Engineer: The target is hemerythrin from Hyphomicrobiales, possibly just one domain, and the binder is an antibody Fv.

Target: MSTSKANDTILDVRQIMPHMRHPLIFDTFDQLEPGKSFLVVNDHDPRPLLYRFGINYPGKFDWDYVAKGPEIWKVRISREAE

Starting design: VH: EVQLVESGGGLVQPGGSLRLSCAASGFTLSSGLLHWVRQAPGKGLEWVAVVFTDIDDTNYADSVKGRFTISADTSKNTAYLQMNSLRAEDTAVYYCSRWRIKGGFKRNYWGQGTLVTVSS VL: DIQMTQSPSSLSASVGDRVTITCRASQDIGNFLAWYQQKPGKAPKLLIYSASYLASGVPSRFSGSRSGTDFTLTISSLQPEDFATYYCQQLNLLINTSTFGQGTKVEIK

The predicted pose of the binder on its target:
């Protein structure tokens, strides 16, 4: 029996300086095992982050909006299983 | 099996209206980009409209702004294109096309198209 | 508005030829460019996503590349089933828009 959907690590970036948010999120993604995910908590729609995932990780990620504002935005980011 | 099926095309007079449907099966329309793309007889592909269904964000080509409205009804797993104030130059085969976010934008699907003819 | 300038508009080639088709974007679009093949009476079929990645089930004779705002589709050795019209498409996720190139018809010589 697998513990698939391993516990989502919550990465709340609302208290992180704006220019450091994307590097931290990408570093977190790079450390994920294939098939694993984490939850990003942000104070606005992270659409620019989705664009950068498309550029940096084509074919390698999933993206699911979990909360859609207006105050709190949550996105589950998953590393595609190899 | 994943399918997109367009319907609602036909013959209409200039100034008229039509509503096109794009029914999805084998997957849900609740996430991703759904486009309407048209192709006039003997011509190339022209992007018409998009909805980013996750957040209900829409946009349109300048040629159809103010006349066409894209929408999605996730409970029916169907997208729509409401076309008003139709002109002869709107005559085309209309396709729906979808990009999934899952898998990092590597999966793209098309329907078979539905013909709209705008003629007196 | 982002313009996609595709060239040539048509070409004639023989089976076995190397075929090159280009799209130029009017501004930086990153790698959000797809290539499609379309045969008469059929919907387009995805060949290449994200500028250079081969779509599932597409023969390896197809490849895509990018240099700045110039994008190239290459067919290394043309086969009889490759006679078709080819299109590029850019996606702009930031402003939720898209544009197609004008198309390239590949005809038998």
């Amino acid at each position: 029996m697998s513990t698939s959907k391993a516990n989502d690590t919550i990465l709340d970036v609302r208290q992180i300086m704006p220019h450091m948010r994307h590097p931290l999120i990408f570093d977190t993604f790079d450390q994920l095992e294939p098939g694993k995910s984490f939850l990003v908590v942000n104070d606005h729609d992270p659409r620019p982050l989705l664009y950068r995932f498309g550029i940096n990780y084509p074919g390698k990620f999933d993206w699911d909006y979990v909360a859609k504002g207006p105050e709190i935005w949550k996105v589950r980011i998953s590393r595609e299983a190899e | 099996e994943v399918q997109l099926v367009e319907s609602g095309g036909g013959l209409v007079q200039p100034g008229g209206s039509l509503r096109l449907s794009c029914a999805a099966s084998g997957f849900t329309l609740s996430s991703g980009l759904l486009h309407w793309v048209r192709q006039a007889p003997g011509k190339g592909l022209e992007w018409v409209a998009v909805v980013f269904t996750d957040i209900d964000d829409t946009n349109y080509a300048d040629s159809v702004k103010g006349r066409f409205t894209i929408s999605a009804d996730t409970s029916k797993n169907t997208a729509y294109l409401q076309m008003n104030s139709l002109r002869a130059e709107d005559t085309a085969v209309y396709y729906c096309s979808r990009w999934r976010i899952k898998g990092g934008f590597k999966r793209n699907y098309w329907g078979q198209g539905t013909l709209v003819t705008v003629s007196s | 508005d982002i313009q996609m300038t595709q060239s040539p508009s048509s070409l004639s080639a023989s089976v076995g030829d190397r075929v090159t088709i280009t799209c130029r974007a009017s501004q930086d679009i990153g790698n959000f460019l797809a290539w499609y093949q379309q045969k008469p009476g059929k919907a387009p079929k995805l060949l290449i996503y994200s500028a250079s990645y081969l779509a599932s089930g597409v023969p390896s004779r197809f490849s895509g590349s990018r240099s700045g705002t110039d994008f190239t589709l290459t067919i290394s050795s043309l086969q009889p089933e490759d006679f078709a019209t080819y299109y590029c498409q850019q996606l702009n996720l930031l402003i939720n828009t898209s544009t197609f190139g004008q198309g390239t018809k590949v005809e038998i010589k």

How does it sit?

Analyst: Structures and outcomes here are all computed, so each verdict reflects a prediction rather than an assay. Numbering is sequential along each chain; binder residues are marked heavy or light, and the rest are the target's.

Heavy CDR3 runs along the strand from Phe61 to Trp63, with heavy Gly103 and Gly104 making backbone hydrogen bonds. Heavy CDR2 covers Tyr65, and heavy Asp57 forms a salt bridge with Arg47. The light chain meets the helical face at Tyr51, Gly54 and Ile55.

Engineer: What about light leucine 93 to isoleucine? The leucine packs on Tyr51, and its backbone hydrogen-bonds to Arg47.

Analyst: It ranks better and becomes the parent. Isoleucine keeps both contacts and adds Leu50, though light Leu94 loses Pro48. The different branching probably fits this hydrophobic patch more closely.

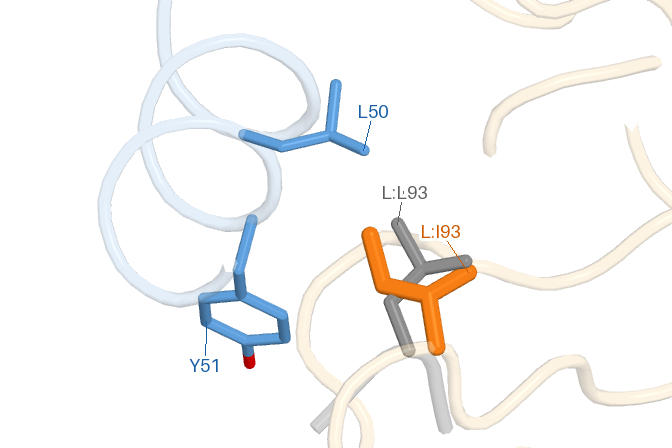
Light leucine 93 to isoleucine beside Leu50 and Tyr51, with the old side chain gray, the new one orange and target residues blue. In every panel, a dashed line is a polar contact in that particular model; some don't hold up in repeat predictions, and the text doesn't count them.

Engineer: Take heavy isoleucine 55 to tyrosine, light asparagine 31 to leucine and light leucine 94 to aspartate together. The originals touch Tyr65, Ile55 and Tyr51, respectively.

Analyst: That variant ranks far worse. No reliable binding pose emerges, so there are no contacts to interpret, and no single swap can be blamed.

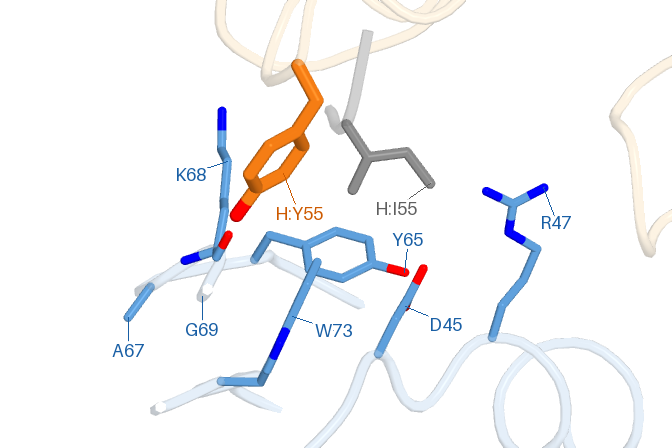
Heavy isoleucine 55 to tyrosine, laid onto the parent's pose near Arg47, Tyr65, Lys68 and Trp73.

Engineer: And heavy isoleucine 55 to valine alone, at that Tyr65 contact?

Analyst: The ranking holds about level, so the parent stays. Valine still reaches Tyr65, suggesting the extra carbon matters little. Light Leu94 regains Pro48, while heavy Phe52 loses Leu50.

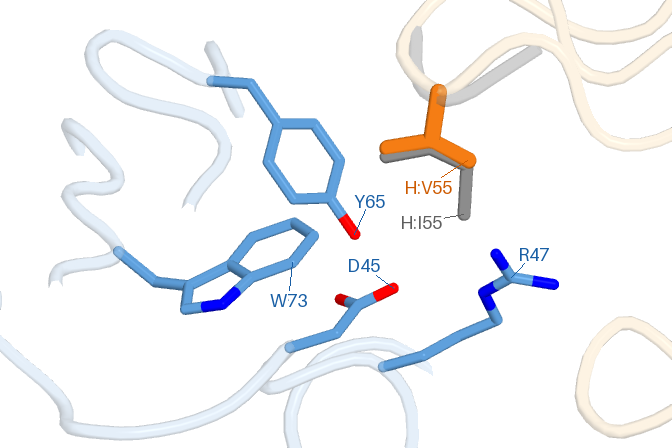
Heavy isoleucine 55 to valine, with Asp45, Arg47, Tyr65 and Trp73.

Engineer: Light Leu94 rests on Tyr51. How does light leucine 94 to phenylalanine fare?

Analyst: It is expected to hurt. The ring contacts Pro48 instead of Tyr51, perhaps because it cannot fit where leucine sits.

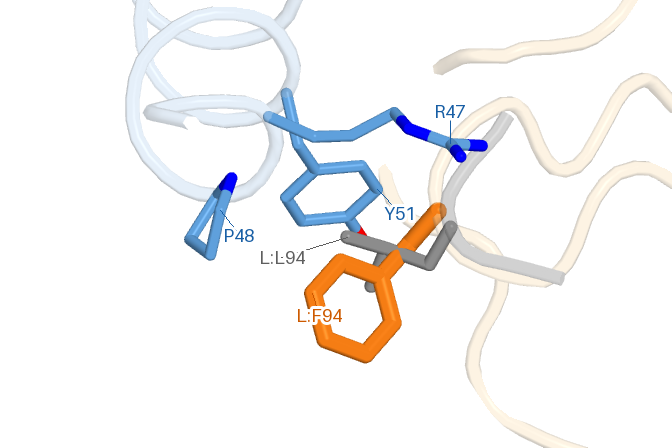
Light leucine 94 to phenylalanine among Arg47, Pro48 and Tyr51.

Engineer: Heavy Lys102 packs against Asp62 and forms a salt bridge with it. What of heavy lysine 102 to serine?

Analyst: This ranks lower. Serine touches Phe61 and Asp62 and hydrogen-bonds to the Trp63 backbone, but that apparently cannot replace the charge pair. Heavy Phe52 also loses Arg47 and Leu50.

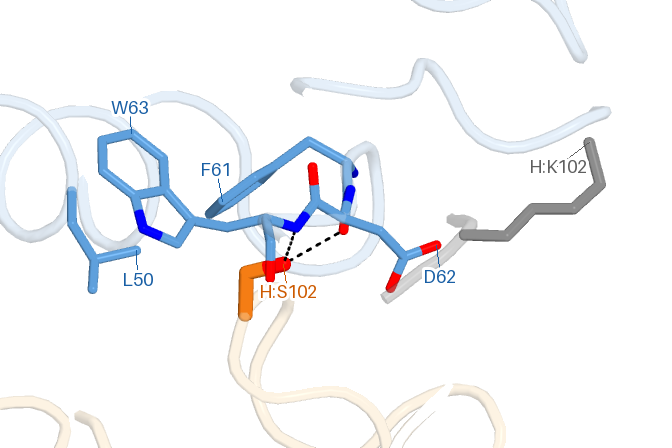
Heavy lysine 102 to serine near Phe61, Asp62 and Trp63, with the old binder laid onto the new pose.

Engineer: In the parent, heavy Phe52 lies against Arg47 and Leu50. Suppose we take heavy phenylalanine 52 to tyrosine?

Analyst: That is expected to reduce affinity. The ring keeps Arg47 but trades Leu50 for Tyr65. A hydroxyl may be awkward beside that nonpolar surface.

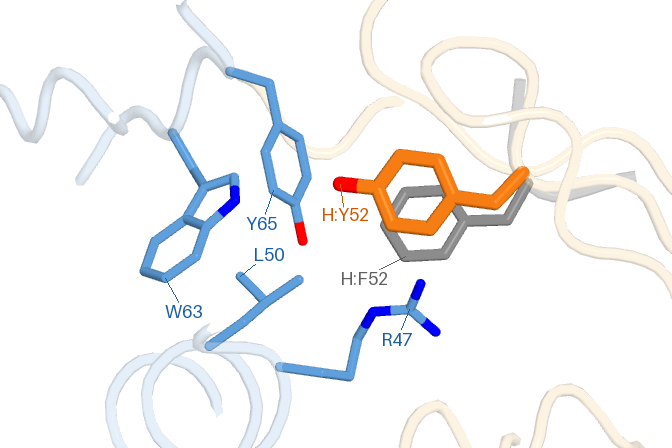
Heavy phenylalanine 52 to tyrosine, with Arg47, Leu50, Trp63 and Tyr65.

Engineer: And heavy phenylalanine 52 to glycine, removing that ring?

Analyst: It also ranks worse. Glycine makes no lasting contact, heavy Asp54 loses Tyr65, and heavy Phe105 loses Phe61. Light Leu94 and Asn96 pick up Arg47, seemingly too little to offset the missing bulk.

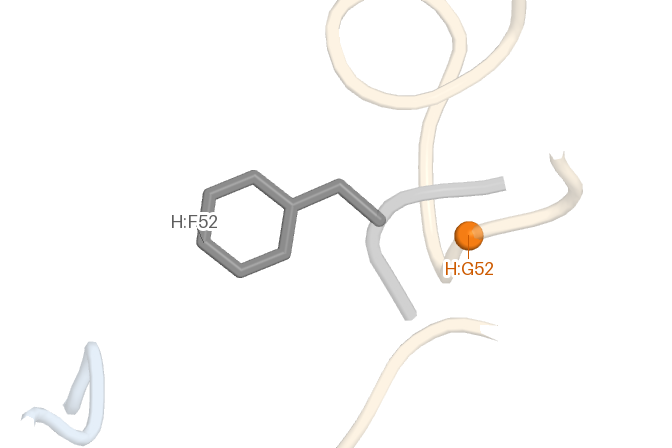
Heavy phenylalanine 52 to glycine, with the old binder laid onto the new pose and no target residue close enough to draw.

Engineer: Light Phe32 covers Tyr51, Gly54 and Ile55. What does light phenylalanine 32 to tyrosine do?

Analyst: It is expected to enhance affinity, and it carries forward. Tyrosine keeps that packing and hydrogen-bonds to the Tyr51 backbone, while light Asn31 gains a bond to the Gly54 backbone. Here the hydroxyl likely pays because it finds a partner without displacing the ring.

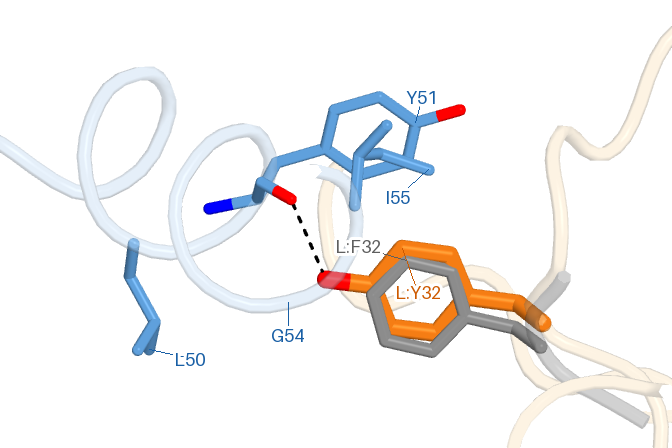
Light phenylalanine 32 to tyrosine against Leu50, Tyr51, Gly54 and Ile55.

Engineer: On this parent, what about heavy isoleucine 55 to valine, where isoleucine still touches Tyr65?

Analyst: Again it ranks about the same and is not kept. Valine contacts Tyr65 and Trp73, so either branched side chain seems adequate.

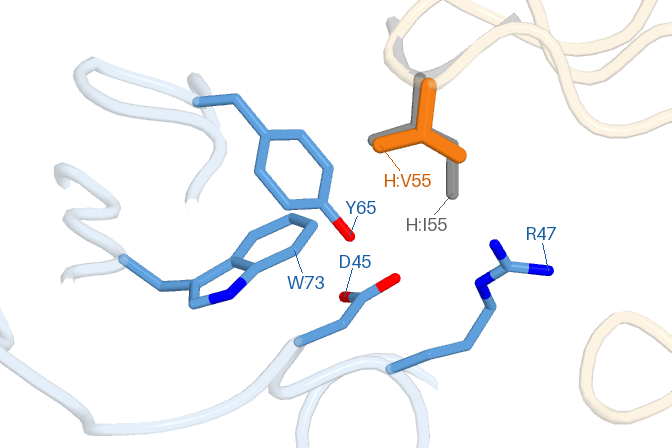
Heavy isoleucine 55 to valine near Asp45, Arg47, Tyr65 and Trp73.

Engineer: Heavy Ile101 sits against Leu50 and Trp63. How about heavy isoleucine 101 to leucine?

Analyst: The variant ranks higher and is the new parent. Leucine retains both contacts and adds a backbone-to-backbone hydrogen bond with Trp63. Heavy Phe52 gains Tyr65, and heavy Lys102 gains a salt bridge with Glu80. Moving the branch away from the backbone may let the loop settle against the strand.

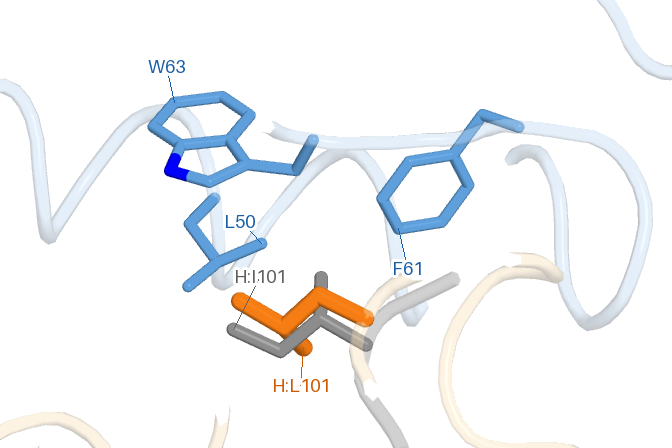
Heavy isoleucine 101 to leucine, with Leu50, Phe61 and Trp63.

Engineer: Heavy Lys102 now pairs with both Asp62 and Glu80. What happens with heavy lysine 102 to serine here?

Analyst: It is expected to hurt here too. Serine touches Asp62 but makes neither salt bridge, which suggests this acidic patch favors a long, positive side chain.

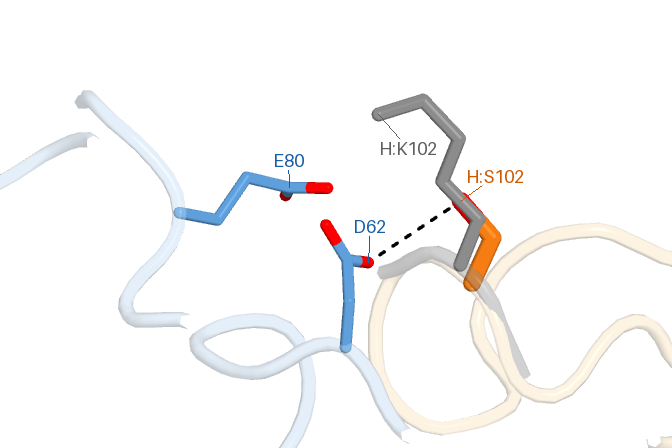
Heavy lysine 102 to serine beside Asp62 and Glu80.

Engineer: Heavy Arg107 also forms a salt bridge with Glu80. And heavy arginine 107 to tryptophan?

Analyst: The ranking hardly moves, and arginine stays. Tryptophan has no consistent target contact, so that bridge looks dispensable, perhaps because heavy Lys102 also serves Glu80.

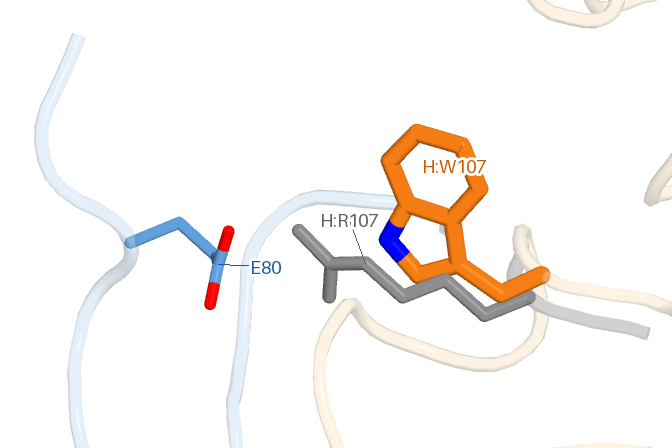
Heavy arginine 107 to tryptophan near Glu80.

Engineer: What about heavy phenylalanine 52 to tryptophan? The phenylalanine now touches Arg47, Leu50 and Tyr65.

Analyst: It ranks roughly even with the parent, which stands. Tryptophan gives up Tyr65 but holds Arg47 and Leu50. Tyrosine and glycine both lost Leu50, so a ring that reaches it may be what suits this position.

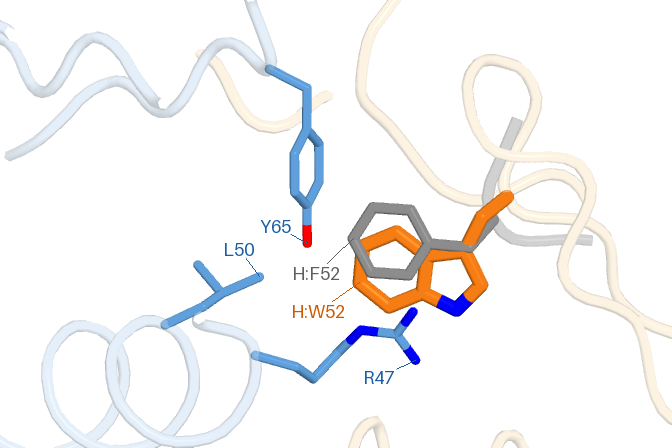
Heavy phenylalanine 52 to tryptophan, with Arg47, Leu50 and Tyr65.

Engineer: Consider heavy serine 31 to leucine, heavy aspartate 57 to glycine and light tyrosine 49 to methionine. The serine grazes Trp63, Asp64 and Tyr65, the aspartate pairs with Arg47, and the tyrosine packs on Gly59.

Analyst: Together they rank far lower, and the prediction finds no dependable pose. Removing the Arg47 salt bridge could contribute, but its effect cannot be separated from the other swaps.

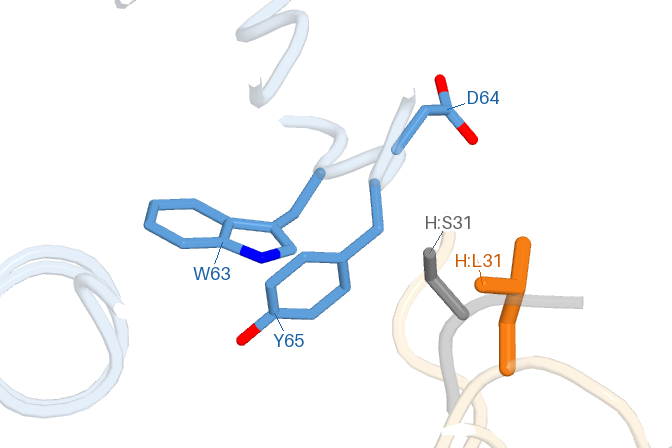
Heavy serine 31 to leucine beside Trp63, Asp64 and Tyr65.

Engineer: What of light tyrosine 49 to leucine, light serine 50 to tyrosine and light leucine 94 to asparagine? The tyrosine contacts Gly59, the serine brushes Pro58, and the leucine lies on Arg47 and Tyr51.

Analyst: This combination is expected to reduce affinity greatly. Light Tyr50 reaches Gly54 and Pro58, but light Leu49 has no stable contact and light Asn94 keeps only Tyr51. Heavy Lys102 and Arg107 lose Glu80, and heavy Phe105 loses Phe61. The disturbance seems to spread across chains, though which swap causes it is unclear.

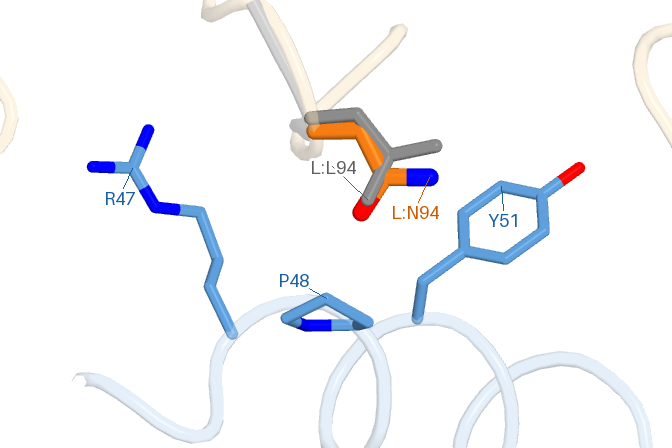
Light leucine 94 to asparagine among Arg47, Pro48 and Tyr51.

Engineer: And heavy aspartate 54 to tyrosine, heavy arginine 100 to serine and light glycine 30 to histidine? The aspartate touches Tyr65 and bonds to Lys68 through its backbone, the arginine has no regular contact, and the glycine just skims Tyr51 and Ile55.

Analyst: The trio ranks better and is kept. Heavy Tyr54 lies along Tyr65, Val66, Ala67 and Lys68, retaining the Lys68 bond and adding one to the Val66 backbone. Light His30 packs on Tyr51 and Ile55, while heavy Ser100 stays out of contact. Heavy Asp56 gains a salt bridge with Lys68, though heavy Lys102 loses Glu80. Broader coverage plausibly helps, but no swap can be credited individually.

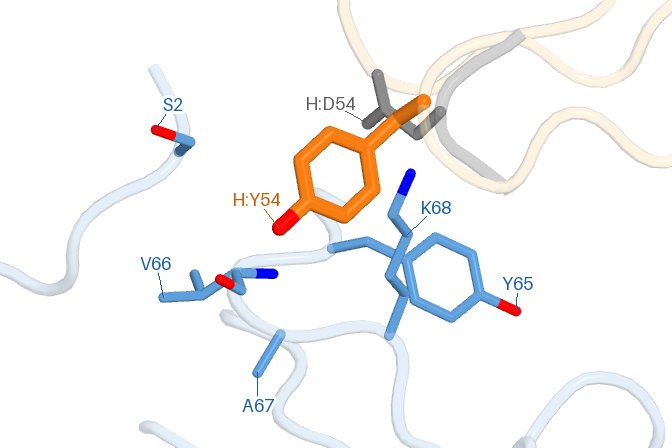
Heavy aspartate 54 to tyrosine along Tyr65, Val66, Ala67 and Lys68.

Engineer: Which design comes out best overall?

Analyst: That last variant, which ranks far better than the start and has a confidently predicted interface. It carries heavy Tyr54, Ser100 and Leu101, plus light His30, Tyr32 and Ile93.

Final design: VH: EVQLVESGGGLVQPGGSLRLSCAASGFTLSSGLLHWVRQAPGKGLEWVAVVFTYIDDTNYADSVKGRFTISADTSKNTAYLQMNSLRAEDTAVYYCSRWSLKGGFKRNYWGQGTLVTVSS VL: DIQMTQSPSSLSASVGDRVTITCRASQDIHNYLAWYQQKPGKAPKLLIYSASYLASGVPSRFSGSRSGTDFTLTISSLQPEDFATYYCQQLNILINTSTFGQGTKVEIK

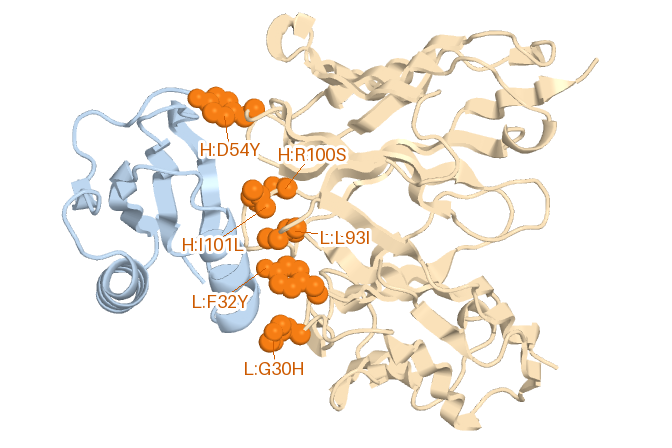
The final complex, with the target pale blue, the binder pale orange and side chains that differ from the start as orange spheres.

Engineer: So what does this target want from a binder?

Analyst: The predictions favor close hydrophobic packing around Leu50 and Tyr51: isoleucine at light 93, leucine at light 94 and heavy 101, and phenylalanine or tryptophan at heavy 52. They reward hydrogen bonds to the target's backbone, from tyrosine at light 32 and from heavy CDR3 along Phe61 to Trp63. They prefer lysine at heavy 102, beside Asp62, although its salt bridge is not evident in the final model. Heavy Tyr54 and light His30 are supported only as part of their combination, while heavy 55 accepts valine and heavy 107 accepts tryptophan.

They argue against tyrosine or glycine at heavy 52, serine at heavy 102 and phenylalanine at light 94. They also suggest caution in replacing several established contacts at once, especially sets that include heavy Asp57, light Tyr49 or light Leu94.